# Side-chain substitutions in a minibinder against a Burkholderiales DUF6984 domain-containing protein

Target, DUF6984 domain-containing protein from Burkholderiales: MRVRSLKDNERALLTALIAGRPRAEELLGSLANVRVEEMNDGGMGGLRFCTSDARPRRLGVQLVEKEFIDSDGVPIMVAVNLDEYGELYELDIWKVDFSSLKRFPSA

Starting minibinder: QDRRRERLKLIFPVLQDKRPLIRRLKQRSEVKEAFQEVLEQFEDADDGTADPDDDAANGAARQEFVEAFEEYLDELDEQ

Backbone model:
Amino acid sequence: MRVRSLKDNERALLTALIAGRPRAEELLGSLANVRVEEMNDGGMGGLRFCTSDARPRRLGVQLVEKEFIDSDGVPIMVAVNLDEYGELYELDIWKVDFSSLKRFPSA
Amino acid sequence: QDRRRERLKLIFPVLQDKRPLIRRLKQRSEVKEAFQEVLEQFEDADDGTADPDDDAANGAARQEFVEAFEEYLDELDEQ
């Protein structure tokens, strides 16, 4: 897996999902410099957020969850999850038939 | 293939209760294959004689699909 910056469509989706949620201003501010790794999820588009230190961290609370429909008509569930410190942990994407995304979700 | 998409829309809400298990296992390559095998078994059992207005029978069929897939996921998770 390769560490990279957010793509424009990923940033737009995350901005839309985080807006209005608890601690949104802090979390949106962290998007400016965040690095991510793509999940090996068969092309469903999931991302793991990297921290500036290599400190181990665990899944914490779910910030938000939203349903989308892919361009092939298959449902997608998208969640933004935080770690145990309240920082961005992952963008979790489940397309119900486990196939790759045809189009990245947009809010 | 439109029938498959309609079935996927119907099972999606039922599988949401299993989101944490799916989150943990979705990166394993064999999950997609197992999902498709269970879905094919469900499609083969659907011979078109069921009453489409029988909500209880339709709900039971969807639940049987979900339970079969969940059982596979549980077995996979135990490995």

All structures and changes in binding described here were predicted by computation, and none was measured.

## 1. R23→L

R23→L scored far below the starting design, the initial incumbent. In binder helix 1, R23 had formed a salt bridge with target E90 and packed against target L59 and D92, while lying near the like charge of target R48. The leucine variant could not be placed reliably on the target. Losing arginine's long, charged reach to E90 probably outweighed any relief from repulsion.

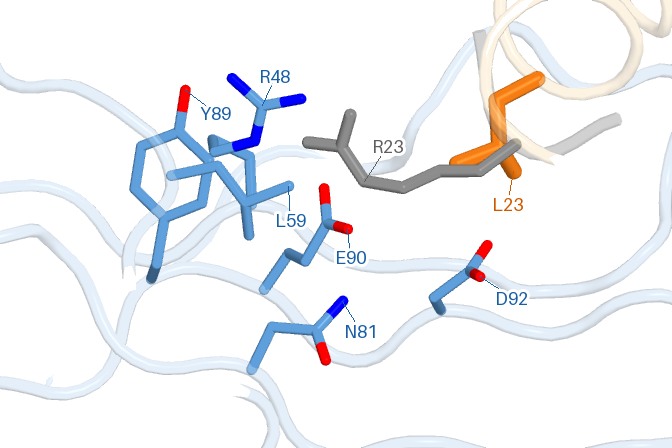
R23→L near target R48, L59, E90 and D92, with the old side chain in gray, the new one in orange and target residues in blue. Throughout, dashed lines are the polar contacts of just the one model drawn; the description keeps to bonds found in a majority of the models.

## 2. L15→Y

L15→Y was predicted to diminish binding sharply. The leucine, also in helix 1, had rested against target W94, and with tyrosine the complex had no dependable arrangement. A larger, rigid ring with a polar hydroxyl may have fitted poorly where a compact aliphatic group had met the indole.

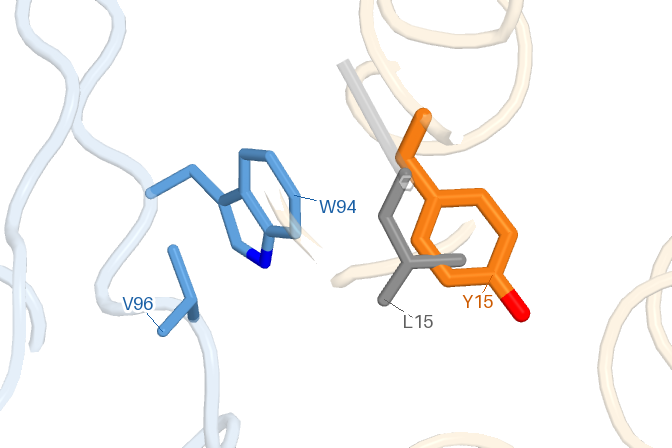
L15→Y beside target W94 and V96.

## 3. R19→H

With R19→H, the design ranked much lower than the incumbent. From helix 1, R19 had made salt bridges to target E65 and D92, hydrogen-bonded to the backbone of target M77 and D92, and packed on target M77 and W94. The variant's placement was uncertain. Histidine, shorter and mostly neutral, was presumably unable to span this acidic patch on the target's strands.

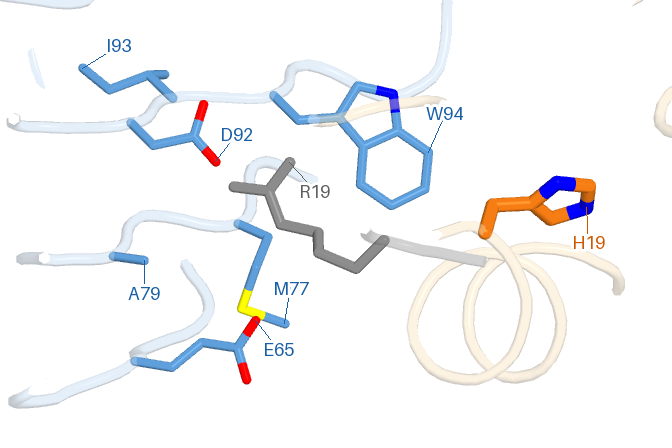
R19→H, overlaid on the earlier design's pose, with target E65, M77, D92 and W94.

## 4. K32→M

K32→M scored well below the incumbent and left the binding mode unresolved. The only contact of K32, in binder helix 2, had been packing against F98 in a target loop. Methionine could in principle pack similarly, so that contact did not explain the size of the loss.

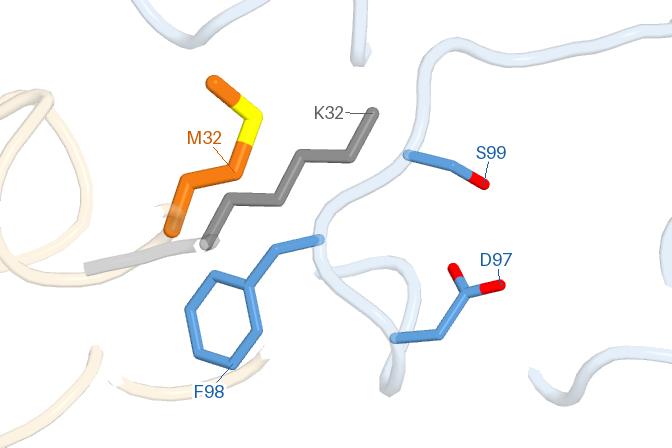
K32→M next to target D97, F98 and S99.

## 5. F69→L

A large drop in predicted binding followed F69→L. F69 had reached from binder helix 3 to target F98, and no convincing complex emerged with leucine. The smaller side chain may have fallen short of the target's ring or loosened the binder's own packing around it.

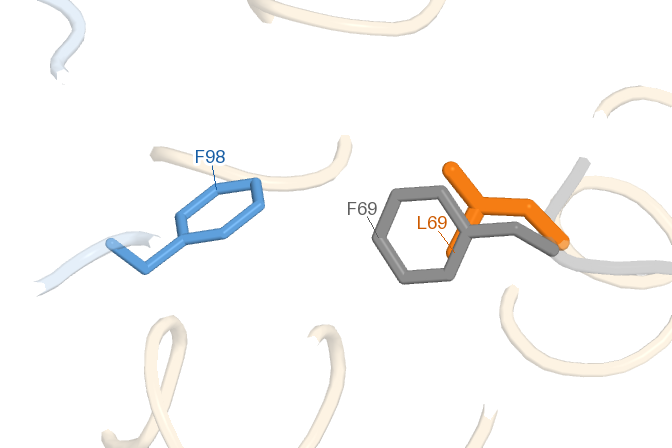
F69→L, overlaid on the earlier design's pose, near target F98.

## 6. K26→M

K26→M ranked far lower than the incumbent. Near the end of helix 1, K26 had formed salt bridges with target D41 and D92, donated a hydrogen bond to the backbone of target I93, and packed against target M44 and F98. The variant found no well-defined position. Methionine offers a similar flexible chain without the ammonium group, which suggested that the charged tip was the important part.

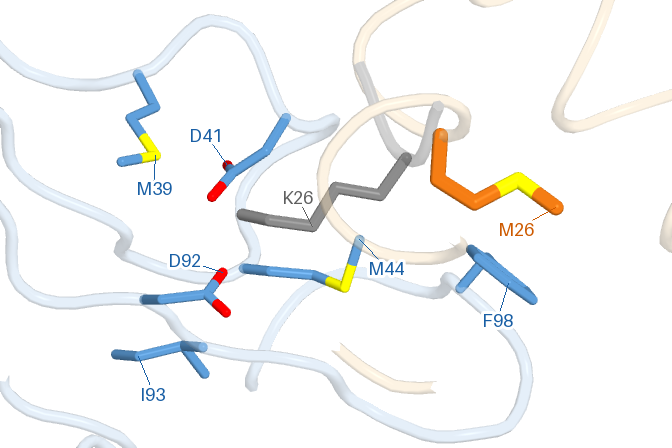
K26→M, overlaid on the earlier design's pose, among target D41, M44, D92, I93 and F98.

## 7. F35→Y

F35→Y was predicted to diminish binding. In helix 2, F35 had packed against the target loop residues V96, D97 and F98. Tyrosine retained the last two contacts but lost V96, and binder K26 no longer packed on target M44 or F98. The site appeared sensitive to exact shape, with even an added hydroxyl perhaps shifting the fit.

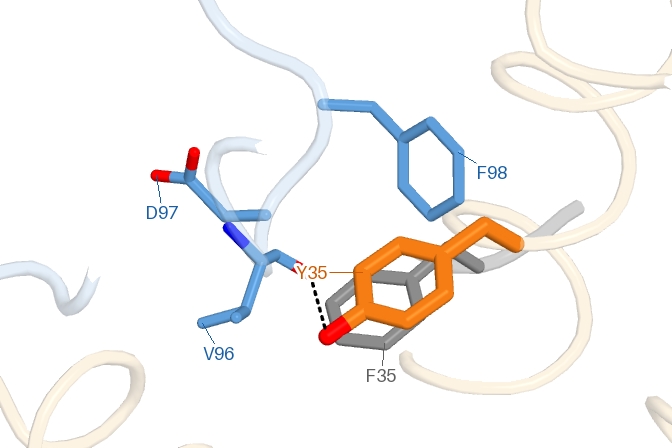
F35→Y against target V96, D97 and F98.

## 8. K26→Y

The K26→Y variant scored far below the incumbent, and its orientation on the target was unclear. Tyrosine can donate a hydrogen bond but has no positive charge to pair with target D41 and D92. Its broad ring may also have crowded the space occupied by the slender lysine.

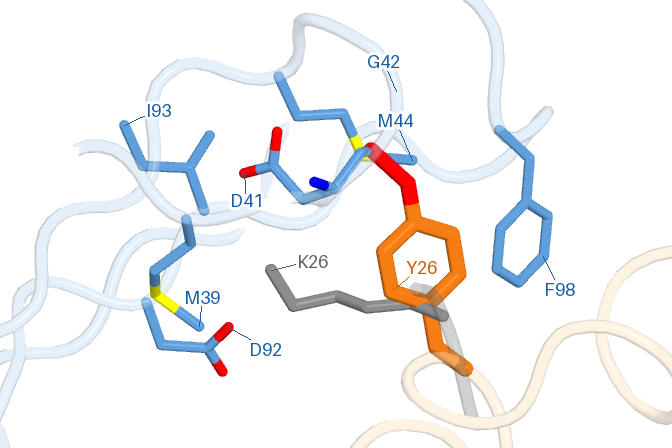
K26→Y among target D41, M44, D92, I93 and F98.

## 9. K26→H

K26→H was predicted to diminish binding greatly and gave no trustworthy model of the complex. Histidine is shorter than lysine and only partly protonated near neutral pH. Taken with methionine and tyrosine, it suggested that the two target aspartates called for a full positive charge on a long chain.

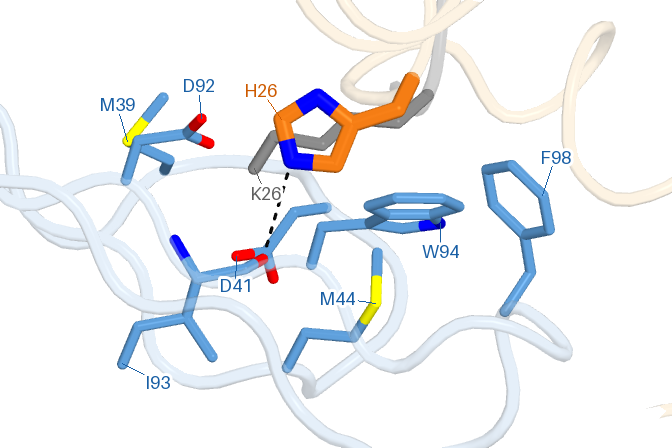
K26→H near target D41, M44, D92, I93 and F98.

## 10. R19→V

R19→V ranked much lower than the incumbent, with no reliable docking geometry. Valine could supply neither the salt bridges to target E65 and D92 nor the side-chain hydrogen bonds to the target backbone. As with histidine, the likely cause was the loss of both length and charge.

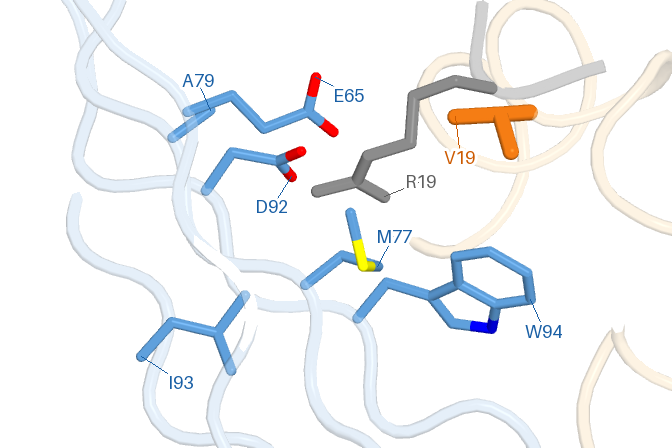
R19→V facing target E65, M77, D92 and W94.

## 11. F35→M

F35→M scored below the incumbent. The variant could not be positioned with confidence, so the fate of the contacts with target V96, D97 and F98 was unknown. Methionine preserved hydrophobicity, but its flexible chain was probably a poor stand-in for the flat phenyl ring.

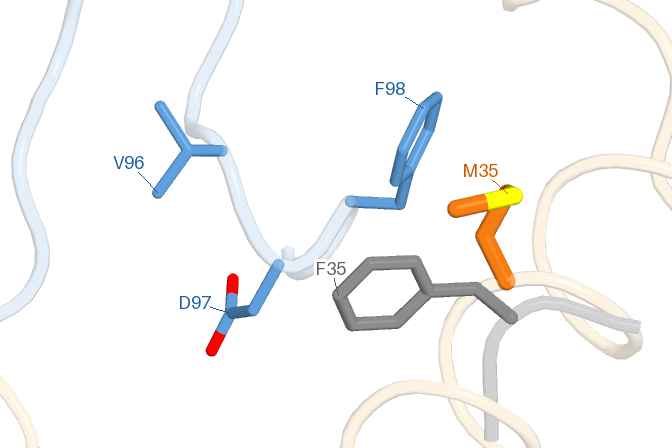
F35→M beside target V96, D97 and F98.

## 12. I11→L

I11→L was predicted to boost binding, and the variant became the incumbent. Neither residue at this helix 1 position touched the target consistently, so contacts did not account for the gain. Leucine favors helices more than β-branched isoleucine does and may have steadied the helix that carried much of the interface.

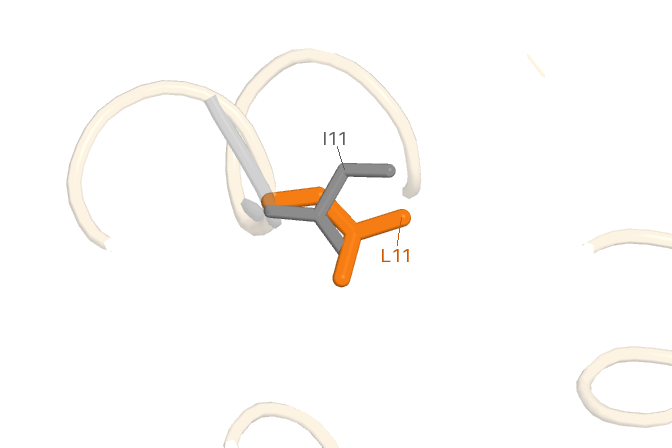
I11→L, with no target residue close enough to be drawn.

## 13. G59→V

Added to I11→L, G59→V ranked higher than the incumbent and was carried forward. This helix 3 position had no persistent target contact before or after. Any benefit was presumably indirect: replacing glycine restricts the backbone, and the new side chain may have improved packing within the binder.

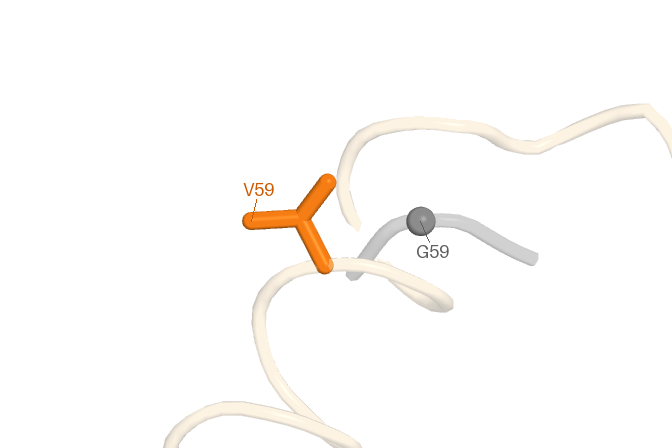
G59→V, with no target residue near enough to be shown.

## 14. R23→K

R23→K scored far below the new incumbent, in which R23 still paired with target E90, packed on target L59 and lay near target R48. Lysine kept the charge, yet the complex was poorly defined, as it had been with leucine. The position therefore seemed to depend on arginine's extra reach or its planar guanidinium group.

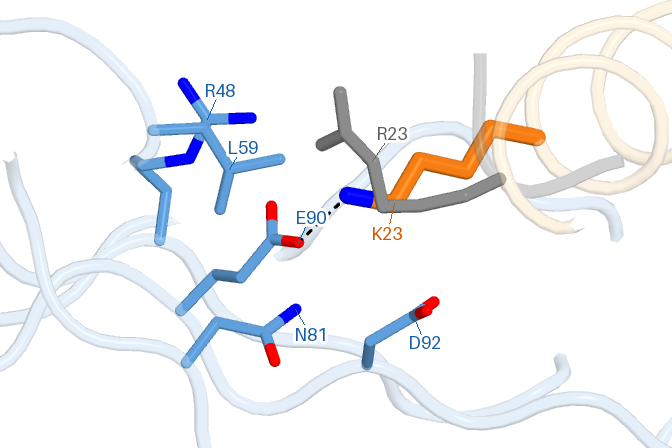
R23→K near target R48, L59, E90 and D92.

## 15. L39→I

L39→I was predicted to diminish binding severely. L39, in helix 2, had made no lasting contact with the target, yet the variant had no dependable bound position. Interface contacts offered no explanation. Introducing a β-branch may have disturbed the helix or its packing against the rest of the binder.

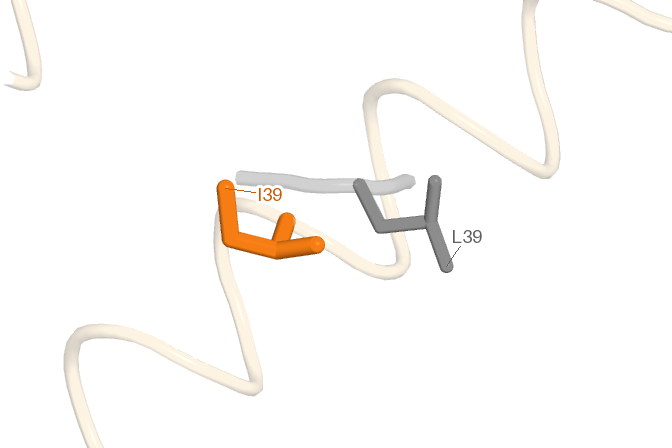
L39→I, with no target residue within drawing range.

## 16. V31→F

The design carrying V31→F ranked far lower than the incumbent. V31, in helix 2, had been one of several binder residues surrounding target F98, and the variant yielded no credible placement. A phenyl ring in place of the small valine probably overfilled the space around that target side chain.

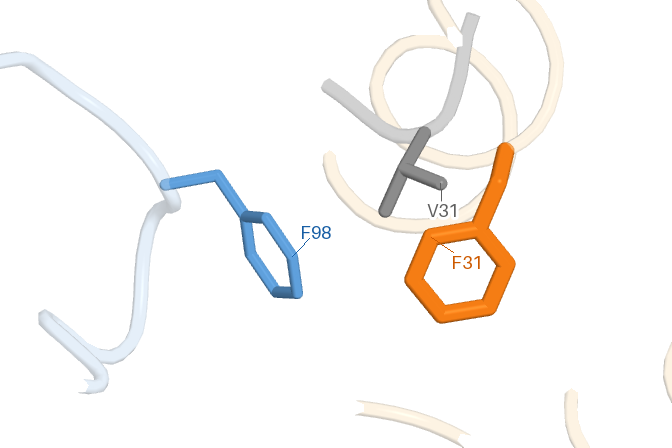
V31→F next to target F98.

## 17. F35→I

F35→I scored far below the incumbent, whose F35 packed on target D97 and F98. How the isoleucine variant sat on the target remained uncertain. With tyrosine and methionine also disfavored, the position appeared to prefer an unsubstituted aromatic ring, whose flat face a short, branched chain could not reproduce.

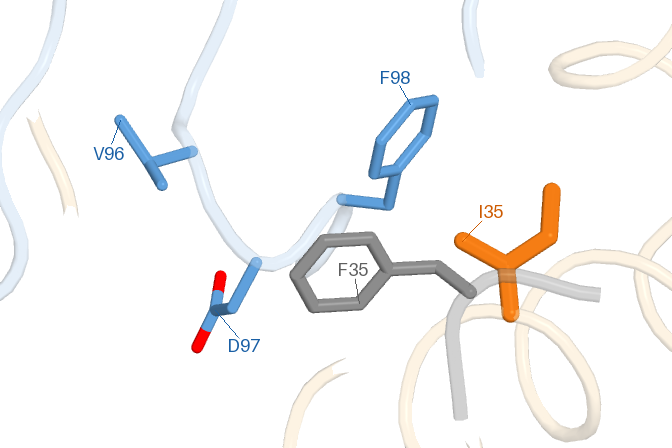
F35→I beside target V96, D97 and F98.

## 18. Q27→E

Q27→E was predicted to boost binding and was retained. In the loop after binder helix 1, Q27 had packed on target M39, N40 and D41 and hydrogen-bonded to the N40 backbone. Glutamate kept all of these except the D41 contact and added a salt bridge to target R48. Binder R23 no longer lay close to that arginine, while binder K26 gained packing on target D41 and lost it on target F98. The gain plausibly came from giving target R48 an opposite charge with little change in side-chain size.

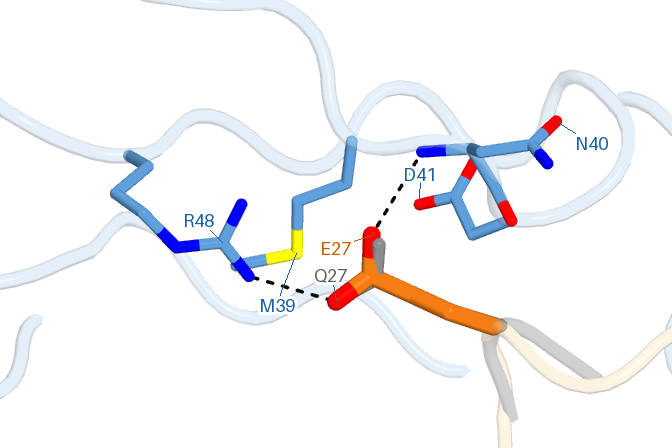
Q27→E with target M39, N40, D41 and R48.

## Final design and what the target favors

The best design combined I11→L + G59→V + Q27→E. It ranked far higher than the starting design, and its interface was predicted with confidence.

Final minibinder: QDRRRERLKLLFPVLQDKRPLIRRLKERSEVKEAFQEVLEQFEDADDGTADPDDDAANVAARQEFVEAFEEYLDELDEQ

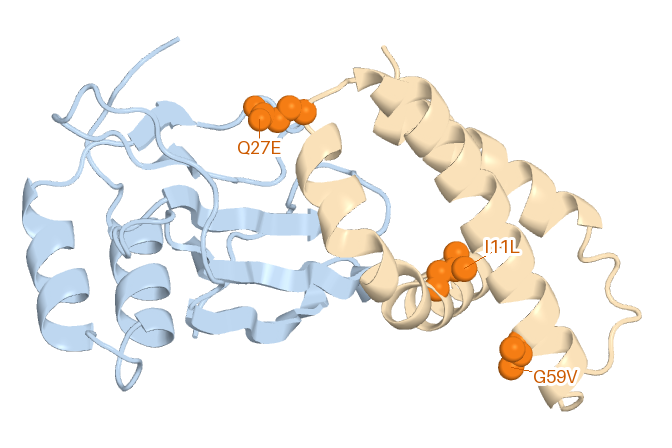
The final complex, with the target in pale blue, the binder in pale orange and the side chains that differ from the start as orange spheres.

The predictions favored long, positively charged binder side chains facing the target's acidic residues: R19 for E65 and D92, R23 for E90, and K26 for D41 and D92. Shorter or neutral replacements were strongly disfavored, as was lysine at position 23. An acidic residue at binder position 27 complemented target R48.

Nonpolar packing centered on target W94 and F98. Binder L15 met W94, binder V31, K32, F35 and F69 gathered around F98, and binder I22 touched both. Binder L8 and F12 covered the neighboring surface, including target V96, although they and I22 were not varied. Here the predictions favored keeping the existing shapes: compact aliphatic residues at 15 and 31, phenylalanine at 35 and 69, and lysine at 32. They argued against large rings at 15 or 31 and against aliphatic replacements for those two phenylalanines.

Away from the interface, the predictions favored leucine over isoleucine at binder positions 11 and 39, and valine over glycine at 59, possibly because these residues helped hold the binding helices in place.